The target is a TfoX C-terminal domain-containing protein from Enterococcus.

Target sequence: MDFEGVPGIGPVTVEKLRKVGITSLEELEEIGSMNAFLMVREMVDKGACLSFLYGLEGAVQKKRSKELSISTKEKLRRFVQSLNQEQ

Starting nanobody, numbered sequentially along the chain: QVQLQESGGGLVQAGGSLRLSCAASGNGFSRKSMGWYRQAPGKEREFVAGISPVGRTGYADSVKGRFTISRDNAKNTVYLQMNSLKPEDTAVYYCAVLVNYDWGPDAEVRYWGQGTQVTVSS

Structure prediction before any mutation:
């Protein structure tokens, strides 16, 4: 199955995921939001930001990004911070 | 579903080196984070090293500068080069496929290998 009906995954996001070989929600779930984000940021869109990552994790958890837990959002924020510090 | 097979363990004198290998079956290896963990007798499993799909790496403080994780996506294999081995490195070493990029003691592991014994004698 593709990404049809998945909240927070719009056409722009689908195109970026396709460019790194992720073509379905099942694949995104298997790979994980942080790995998918890392691949997109490194290979397709150097400007990919925290809100993009929240959208991917929301899709994985079947939630809107604003419904993600505080601990989840903090983990993702620290991850993006670590990537920015390595640049 | 993925199967992991570690190899390269054994007995080595302190100060020596070993190279562990982990062959992964299945598709999608190149898009997954991989890790090495270890468990010494009477201790909890601990994180050793992790590597992302894009080659970013992380290490436990106890092994930084001595161990190097690497991957060969063409062979579906992840490696752990262990140098300057100490008796404290004695453990069963496990290869792991991680659910996400996140590695460390709290990382969620999707698949575990069966483990390979590393014994470092003084």
């Amino acid at each position: 199955m593709d990404f049809e009906g998945v909240p927070g995954i719009g056409p722009v996001t689908v195109e970026k995921l396709r460019k790194v070989g992720i073509t379905s929600l099942e694949e995104l779930e298997e790979i994980g939001s942080m790995n998918a984000f890392l691949m997109v940021r490194e290979m397709v869109d150097k400007g990919a930001c925290l809100s993009f990552l929240y959208g991917l994790e929301g899709a994985v958890q079947k939630k809107r990004s604003k419904e993600l837990s505080i601990s989840t959002k903090e983990k993702l924020r620290r991850f993006v911070q670590s990537l920015n510090q390595e640049q | 579903q993925v199967q992991l097979q570690e190899s390269g363990g054994g007995l080595v004198q302190a100060g020596g080196s070993l190279r562990l290998s982990c062959a992964a079956s299945g598709n999608g290896f190149s898009r997954k984070s991989m890790g090495w963990y270890r468990q010494a007798p009477g201790k909890e499993r601990e994180f050793v090293a992790g590597i992302s799909p894009v080659g970013r790496t992380g290490y436990a403080d106890s092994v930084k500068g001595r161990f190097t994780i690497s991957r060969d996506n063409a062979k579906n294999t992840v490696y752990l080069q262990m140098n300057s081995l100490k008796p404290e490195d004695t453990a069963v070493y496990y290869c792991a496929v991680l659910v996400n990029y996140d590695w460390g003691p709290d990382a969620e592991v999707r698949y575990w290998g069966q483990g390979t014994q590393v014994t470092v004698s003084s």

All structures and effects on binding described here are computed rather than measured, and they may be mistaken.

The first step, R31->N in the binder's CDR1, is a predicted loss. It trades a long, positively charged side chain for a short, neutral amide. Neither this variant nor the starting design has a reliable modelled pose on the target, so contacts cannot explain the difference. The starting design remains the running best.

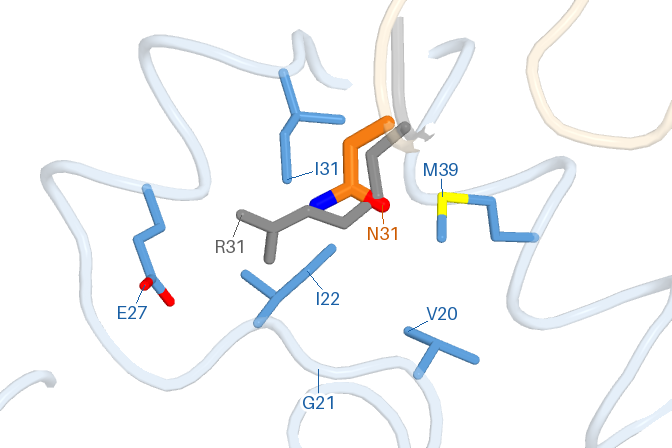
R31->N near target G21, I22, E27, I31 and M39, with the old side chain in gray, the new one in orange and the target's residues in blue. Each close-up shows one of several predicted models, with close polar atoms joined by dashes; a bond that most other predictions lack is treated as absent in the text.

Combining R31->Y with R56->E in CDR2 comes out behind in the prediction. The pair removes two positive charges and adds an aromatic ring and an acid. The pose is still uncertain, and the loss cannot be assigned to either substitution.

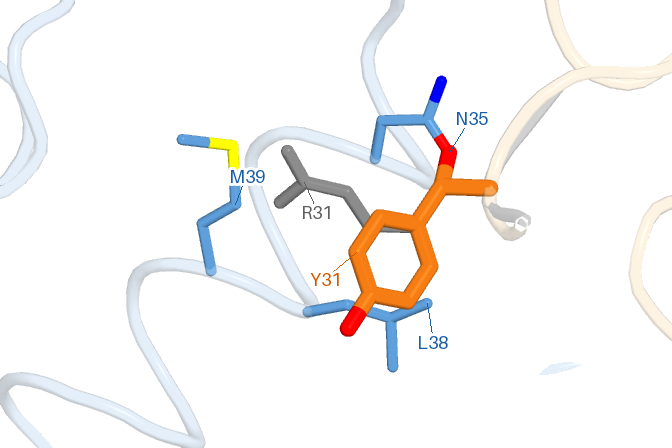
R31->Y near target N35, L38 and M39, with the old binder laid onto the new pose.

The next step pairs V54->F with R56->E, both in CDR2, and is predicted to be harmful. Again there are no dependable contacts to read. The charge reversal at binder position 56 is common to this step and the previous one, which makes it a suspect, although it is not tested alone.

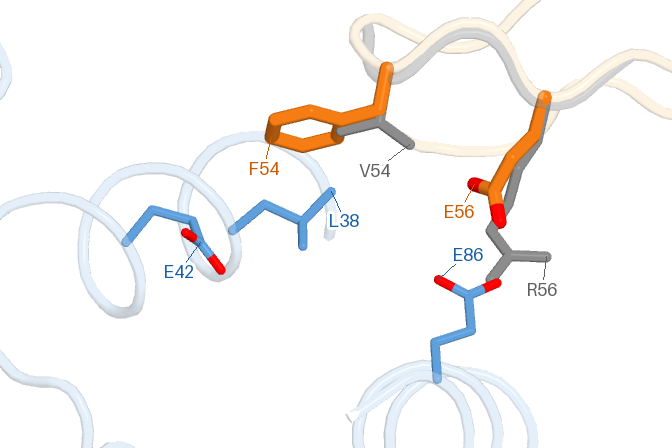
V54->F and R56->E near target L38, E42 and E86, with the old binder laid onto the new pose.

The binder substitutions S33->P in CDR1 and P53->A in CDR2 give a predicted loss. Proline restricts the backbone, so the pair may stiffen one loop while loosening the other. Without a settled pose, that remains conjecture.

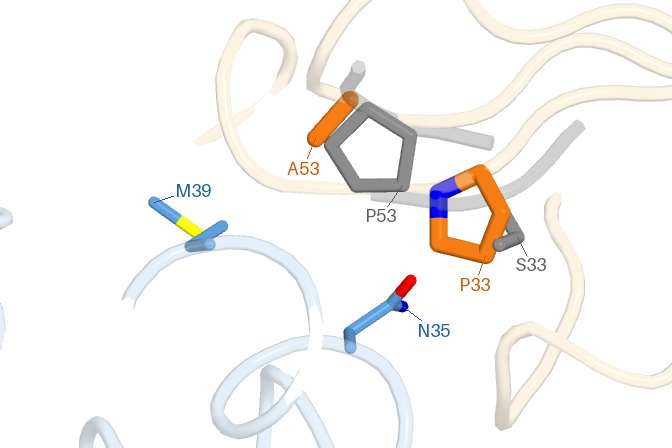
The binder's P53->A and S33->P near target N35 and M39.

In CDR3, V99->R together with N100->Y falls behind the starting design in the prediction. Both new side chains are much larger than those they replace, but the placement is too uncertain to show whether crowding is responsible.

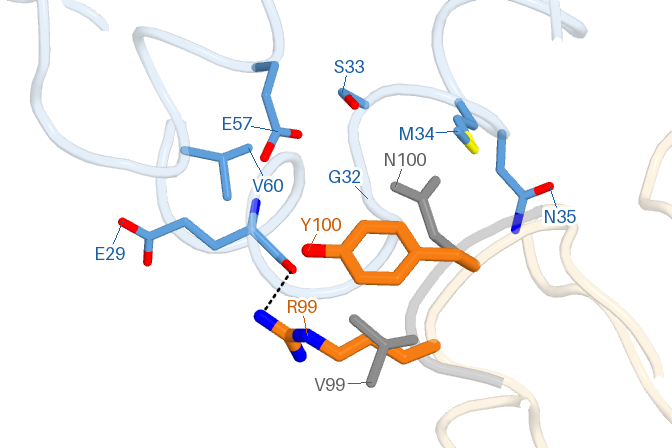
N100->Y and V99->R near target E29, G32, S33, M34, N35 and E57.

N100->D on its own is a predicted gain and becomes the running best. The binder now takes a well-defined position. D100 rests against target G32 and M34 and forms hydrogen bonds to the backbone of target S33, M34 and N35, while its own backbone bonds to target N35.

These target residues begin a helix, just after the loop residue G32. The first turn of a helix exposes backbone NH groups and carries a partial positive charge, which suits a short carboxylate. Aspartate has nearly the shape of asparagine, so the gain probably comes from its charge and its ability to accept hydrogen bonds at both oxygens. This appears to outweigh the like charge of target E57 nearby.

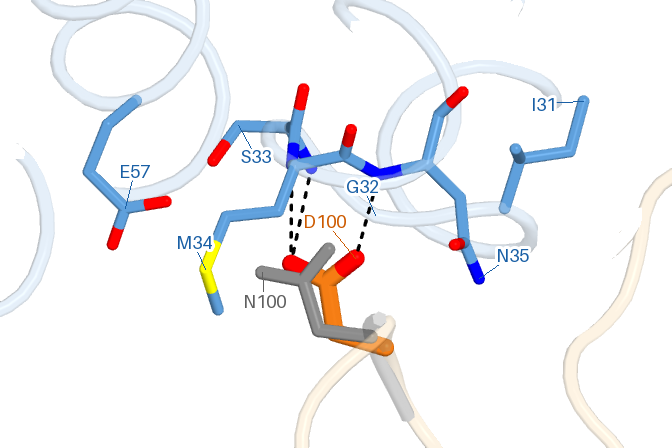
N100->D beside target G32, S33, M34, N35 and E57.

K32->R in CDR1 and D102->E in CDR3 together come out ahead in the prediction, and both are carried forward. Binder R32 keeps the packing and salt bridge that lysine made with target E30. Binder E102 keeps the salt bridge to target K75 and, being longer than aspartate, also packs against K75 and M34 of the target. Binder R31 picks up contact with target G21. Better reach with the same charges may explain the gain, but the two contributions cannot be separated.

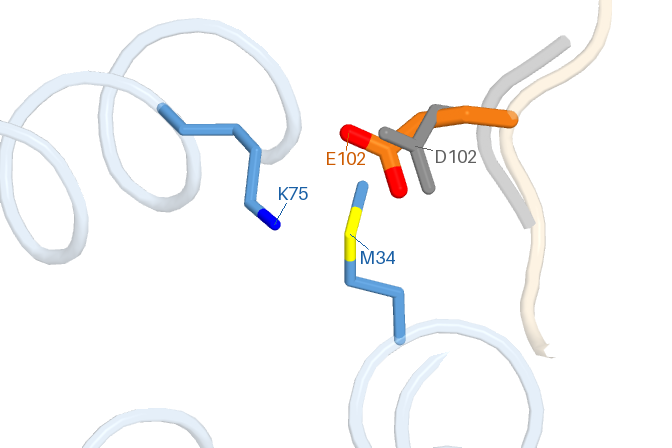
D102->E beside target M34 and K75.

R31->K with V54->L brings a predicted gain, making this variant the running best. Binder R31 lay against target G21, I31 and M39 and formed a salt bridge with target E27. The lysine gives up that bridge and the G21 contact, and lies against target I22, I31 and M39, a nonpolar patch suited to its hydrocarbon stem. Binder L54 keeps the valine's contacts with target L38 and E42 but not with M39.

Elsewhere, binder R32 shifts its packing from target E30 to I31, and binder R56 stops packing against target L38 and L83. With so much given up as well as gained, the contacts offer no clear reason for the improvement.

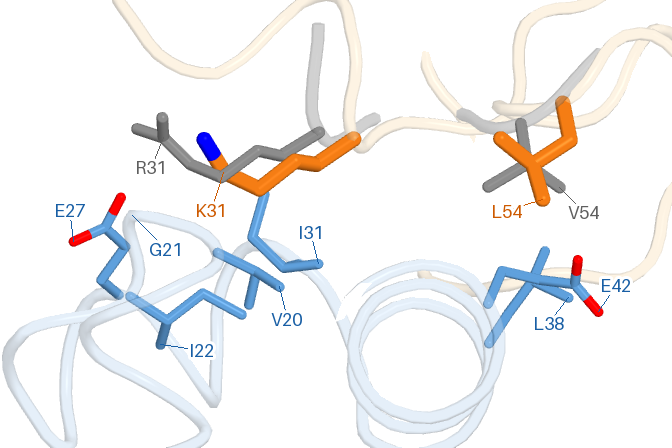
R31->K and V54->L near target I22, E27, I31, L38 and E42.

P53->A, now made alone, is a large predicted loss. The binder's proline sat against target N35, whereas alanine only grazes target M39, and binder K31 loses its own contact with M39. Proline probably supplies both a compact packing surface and a constraint that holds CDR2 in shape.

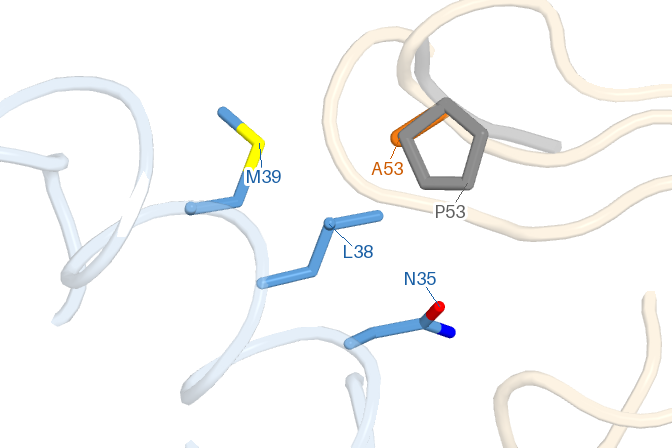
P53->A near target N35, L38 and M39.

D100->R comes out far behind in the prediction. The aspartate's hydrogen bonds to the backbone of target S33, M34 and N35 give way to a complex with no reliable pose. Arginine might seem a good partner for target E57, but it is long, positive and a hydrogen-bond donor, all poorly suited to the start of a helix. The result suggests that the target's backbone sets the preference here.

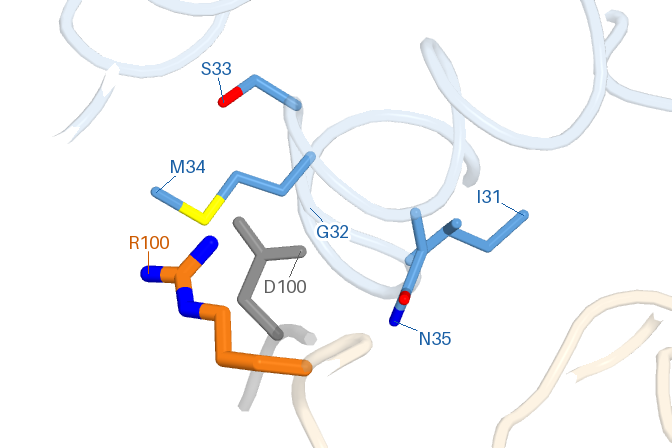
D100->R near target G32, S33, M34 and N35.

R56->N is predicted to be harmless but brings no advantage, so the running best keeps its arginine. A salt bridge with target E86 becomes a hydrogen bond to the same residue. Binder K31 gains a hydrogen bond to the backbone of target G21 and leaves target I22, while binder R32 leaves target I31. A positive charge at position 56 therefore seems dispensable, at least when a polar side chain replaces it.

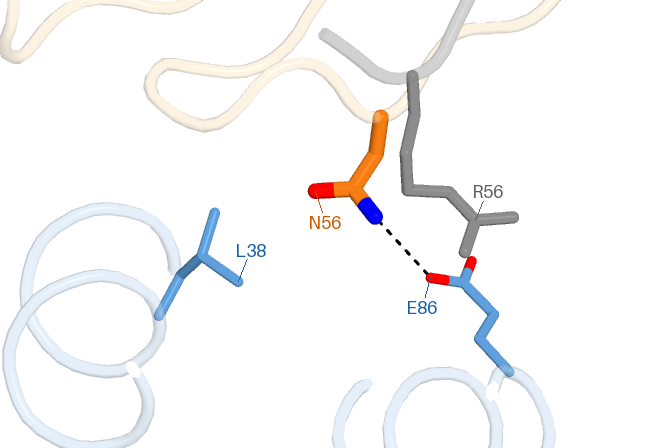
R56->N near target L38 and E86.

Y111->A in CDR3 is predicted to be very harmful. The tyrosine both packs against target E30 and forms a hydrogen bond with it, while alanine makes no lasting contact with the target. Binder R32 also loses its packing on target I31. The ring and hydroxyl probably work together, one covering the glutamate and the other engaging its polar atoms.

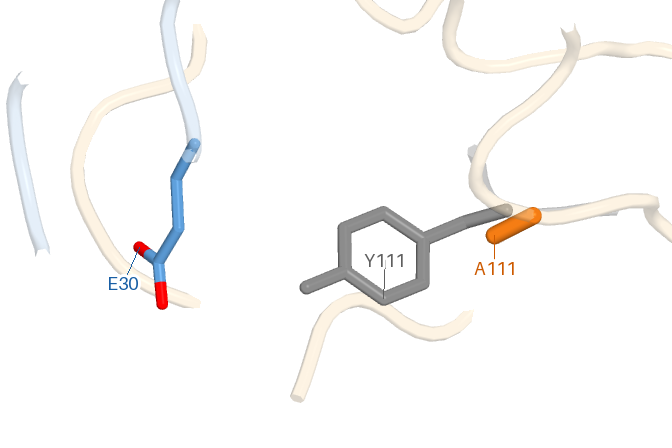
Y111->A beside target E30.

Making S33->K and R110->Y together in the binder produces a large predicted loss, and the pose becomes uncertain. Binder S33 only brushed target N35, and there may be no room for lysine. Binder R110 packed against target E30 and formed hydrogen bonds to the backbone of target E29 and E30. These lie near the end of a helix, where exposed carbonyls suit arginine's donor groups better than a tyrosine. Either substitution could account for the loss.

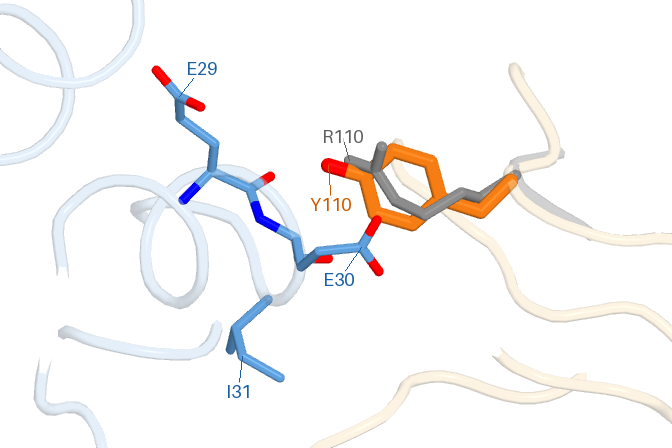
R110->Y near target E29, E30 and I31, with the variant laid onto the earlier design's pose.

The pair L54->I and D100->S lands far behind the running best in the prediction, with no dependable pose. Isoleucine branches closer to the backbone than leucine and may fit differently against target L38 and E42. Serine is shorter than aspartate and uncharged, so it is unlikely to reproduce the bonds to the backbone of target S33, M34 and N35. Given the earlier results at position 100, serine is the likelier cause, though this step does not isolate it.

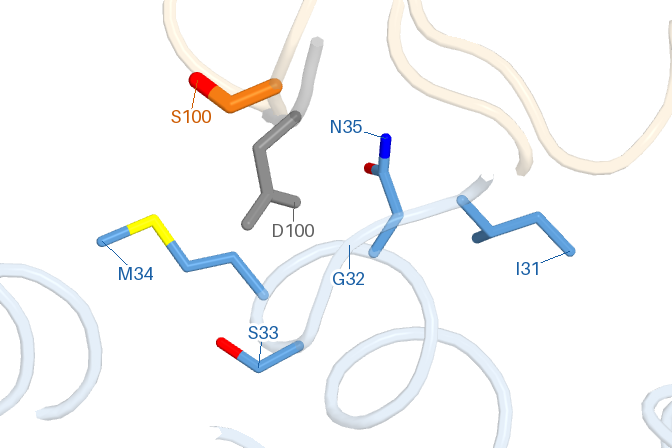
D100->S near target G32, S33, M34 and N35.

L54->F with W103->F in CDR3 is a predicted gain, and both substitutions enter the running best. Where leucine reached target L38 and E42, binder F54 also covers M39 and M43. A broad ring suits this largely nonpolar face of the helix. Binder K31 adds a hydrogen bond from its backbone to target N35.

Neither tryptophan nor phenylalanine at binder position 103 touches the target steadily. The contacts thus point to F54, although an indirect effect through CDR3 is possible. Phenylalanine at 54 was also part of an earlier predicted loss, but that variant carried R56->E and lacked D100.

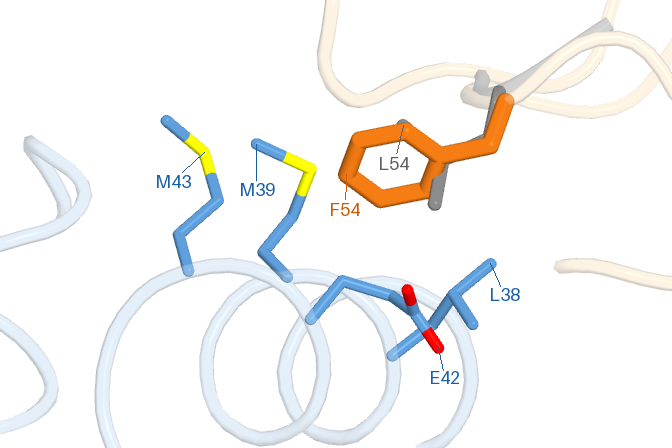
L54->F against target L38, M39, E42 and M43.

P53->N combined with D100->S is predicted to be strongly harmful and leaves the pose unresolved. The binder gives up the proline that packed against target N35 and L38, along with the aspartate at the start of the helix. Each position has already proved sensitive on its own in the predictions, so both may contribute.

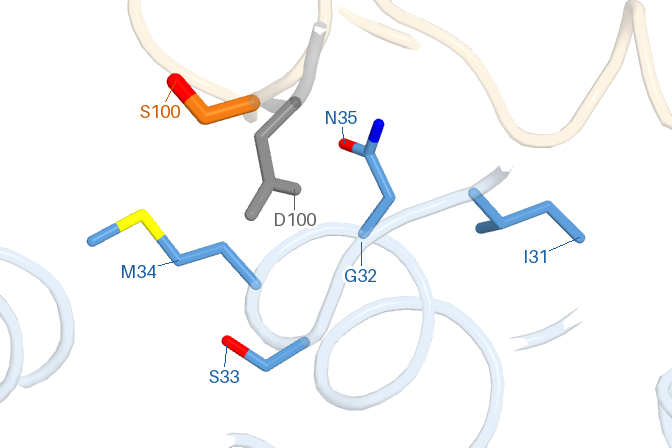
D100->S beside target I31, G32, S33, M34 and N35.

With S33->K and Y111->R, the binder suffers a large predicted loss and no longer has a reliable placement. Arginine could in principle pair with target E30, but it may not replace the tyrosine's packing and hydrogen bond, and binder R32 and R110 already bring positive charge there. The lysine, which replaces a serine in slight contact with target N35, has now appeared in two large losses and could also be responsible.

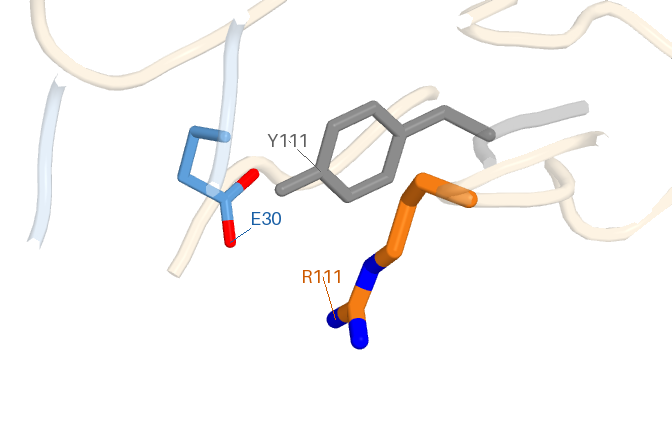
Y111->R beside target E30.

F54->E together with R56->G comes out far behind in the prediction, again without a settled pose. Glutamate replaces the ring that covered target L38, M39, E42 and M43, bringing a negative charge to nonpolar side chains and to the acidic E42. Binder R56 had only marginal contact with target E86, so the glutamate is the more plausible cause, though glycine may also loosen CDR2.

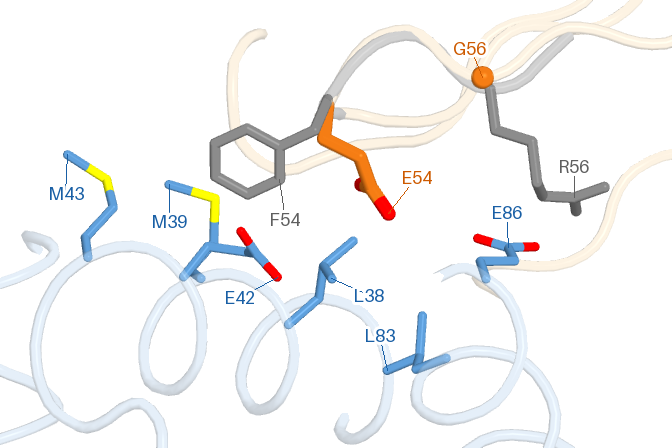
F54->E and R56->G near target L38, M39, E42, M43 and E86, with the variant laid onto the earlier design's pose.

F54->V with V99->T is a predicted loss, and neither is kept. Binder V54 still packs against target L38, M39 and E42 but does not reach M43. Binder T99, like the valine before it, only skims target E30, I31 and G32.

Binder K31 gains a salt bridge with target E27 and a hydrogen bond to the backbone of target G21, but loses its packing on target G21 and I22 and its backbone bond to target N35. Binder S33 gains a hydrogen bond to N35. The new polar contacts apparently do not repay the lost packing, although an effect of the threonine cannot be excluded.

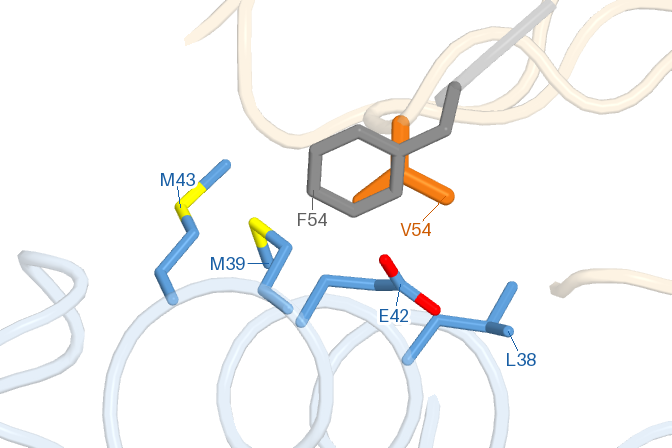
F54->V against target L38, M39, E42 and M43.

The best design overall is the one reached with L54->F and W103->F. It differs from the start by R31->K, K32->R, V54->F, N100->D, D102->E and W103->F, comes out far ahead of it in the prediction, and has a confidently modelled interface.

Final sequence: QVQLQESGGGLVQAGGSLRLSCAASGNGFSKRSMGWYRQAPGKEREFVAGISPFGRTGYADSVKGRFTISRDNAKNTVYLQMNSLKPEDTAVYYCAVLVDYEFGPDAEVRYWGQGTQVTVSS

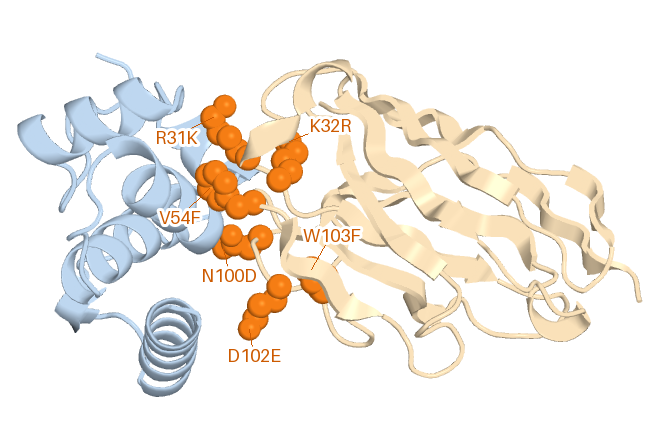
The whole final complex, with the target in pale blue, the binder in pale orange and the side chains that differ from the start as orange spheres.

Above all, the predictions favor a short acid at binder position 100, where aspartate meets the backbone of target S33, M34 and N35 at the start of a helix. Further along that helix, they favor proline at 53 against target N35 and L38, and a large nonpolar side chain at 54, where phenylalanine covers target L38, M39, E42 and M43. Binder Y101, which is never varied, packs against target M34, L38 and F79, and binder E102 adds contact with M34.

Around target E30, the favored arrangement is tyrosine at binder position 111 for packing and a hydrogen bond, arginine at 32 for a salt bridge, and arginine at 110 for the backbone of target E29 and E30. At binder position 31, a long side chain such as lysine lies across target G21, I22, I31 and M39. Position 56 accepts asparagine as readily as arginine.

The clearest things to avoid, according to the predictions, are a long positive side chain at binder position 100 and alanine at 53 or 111. Serine at 100, lysine at 33 and glutamate at 54 or 56 also look unfavorable, though that evidence comes only from paired substitutions.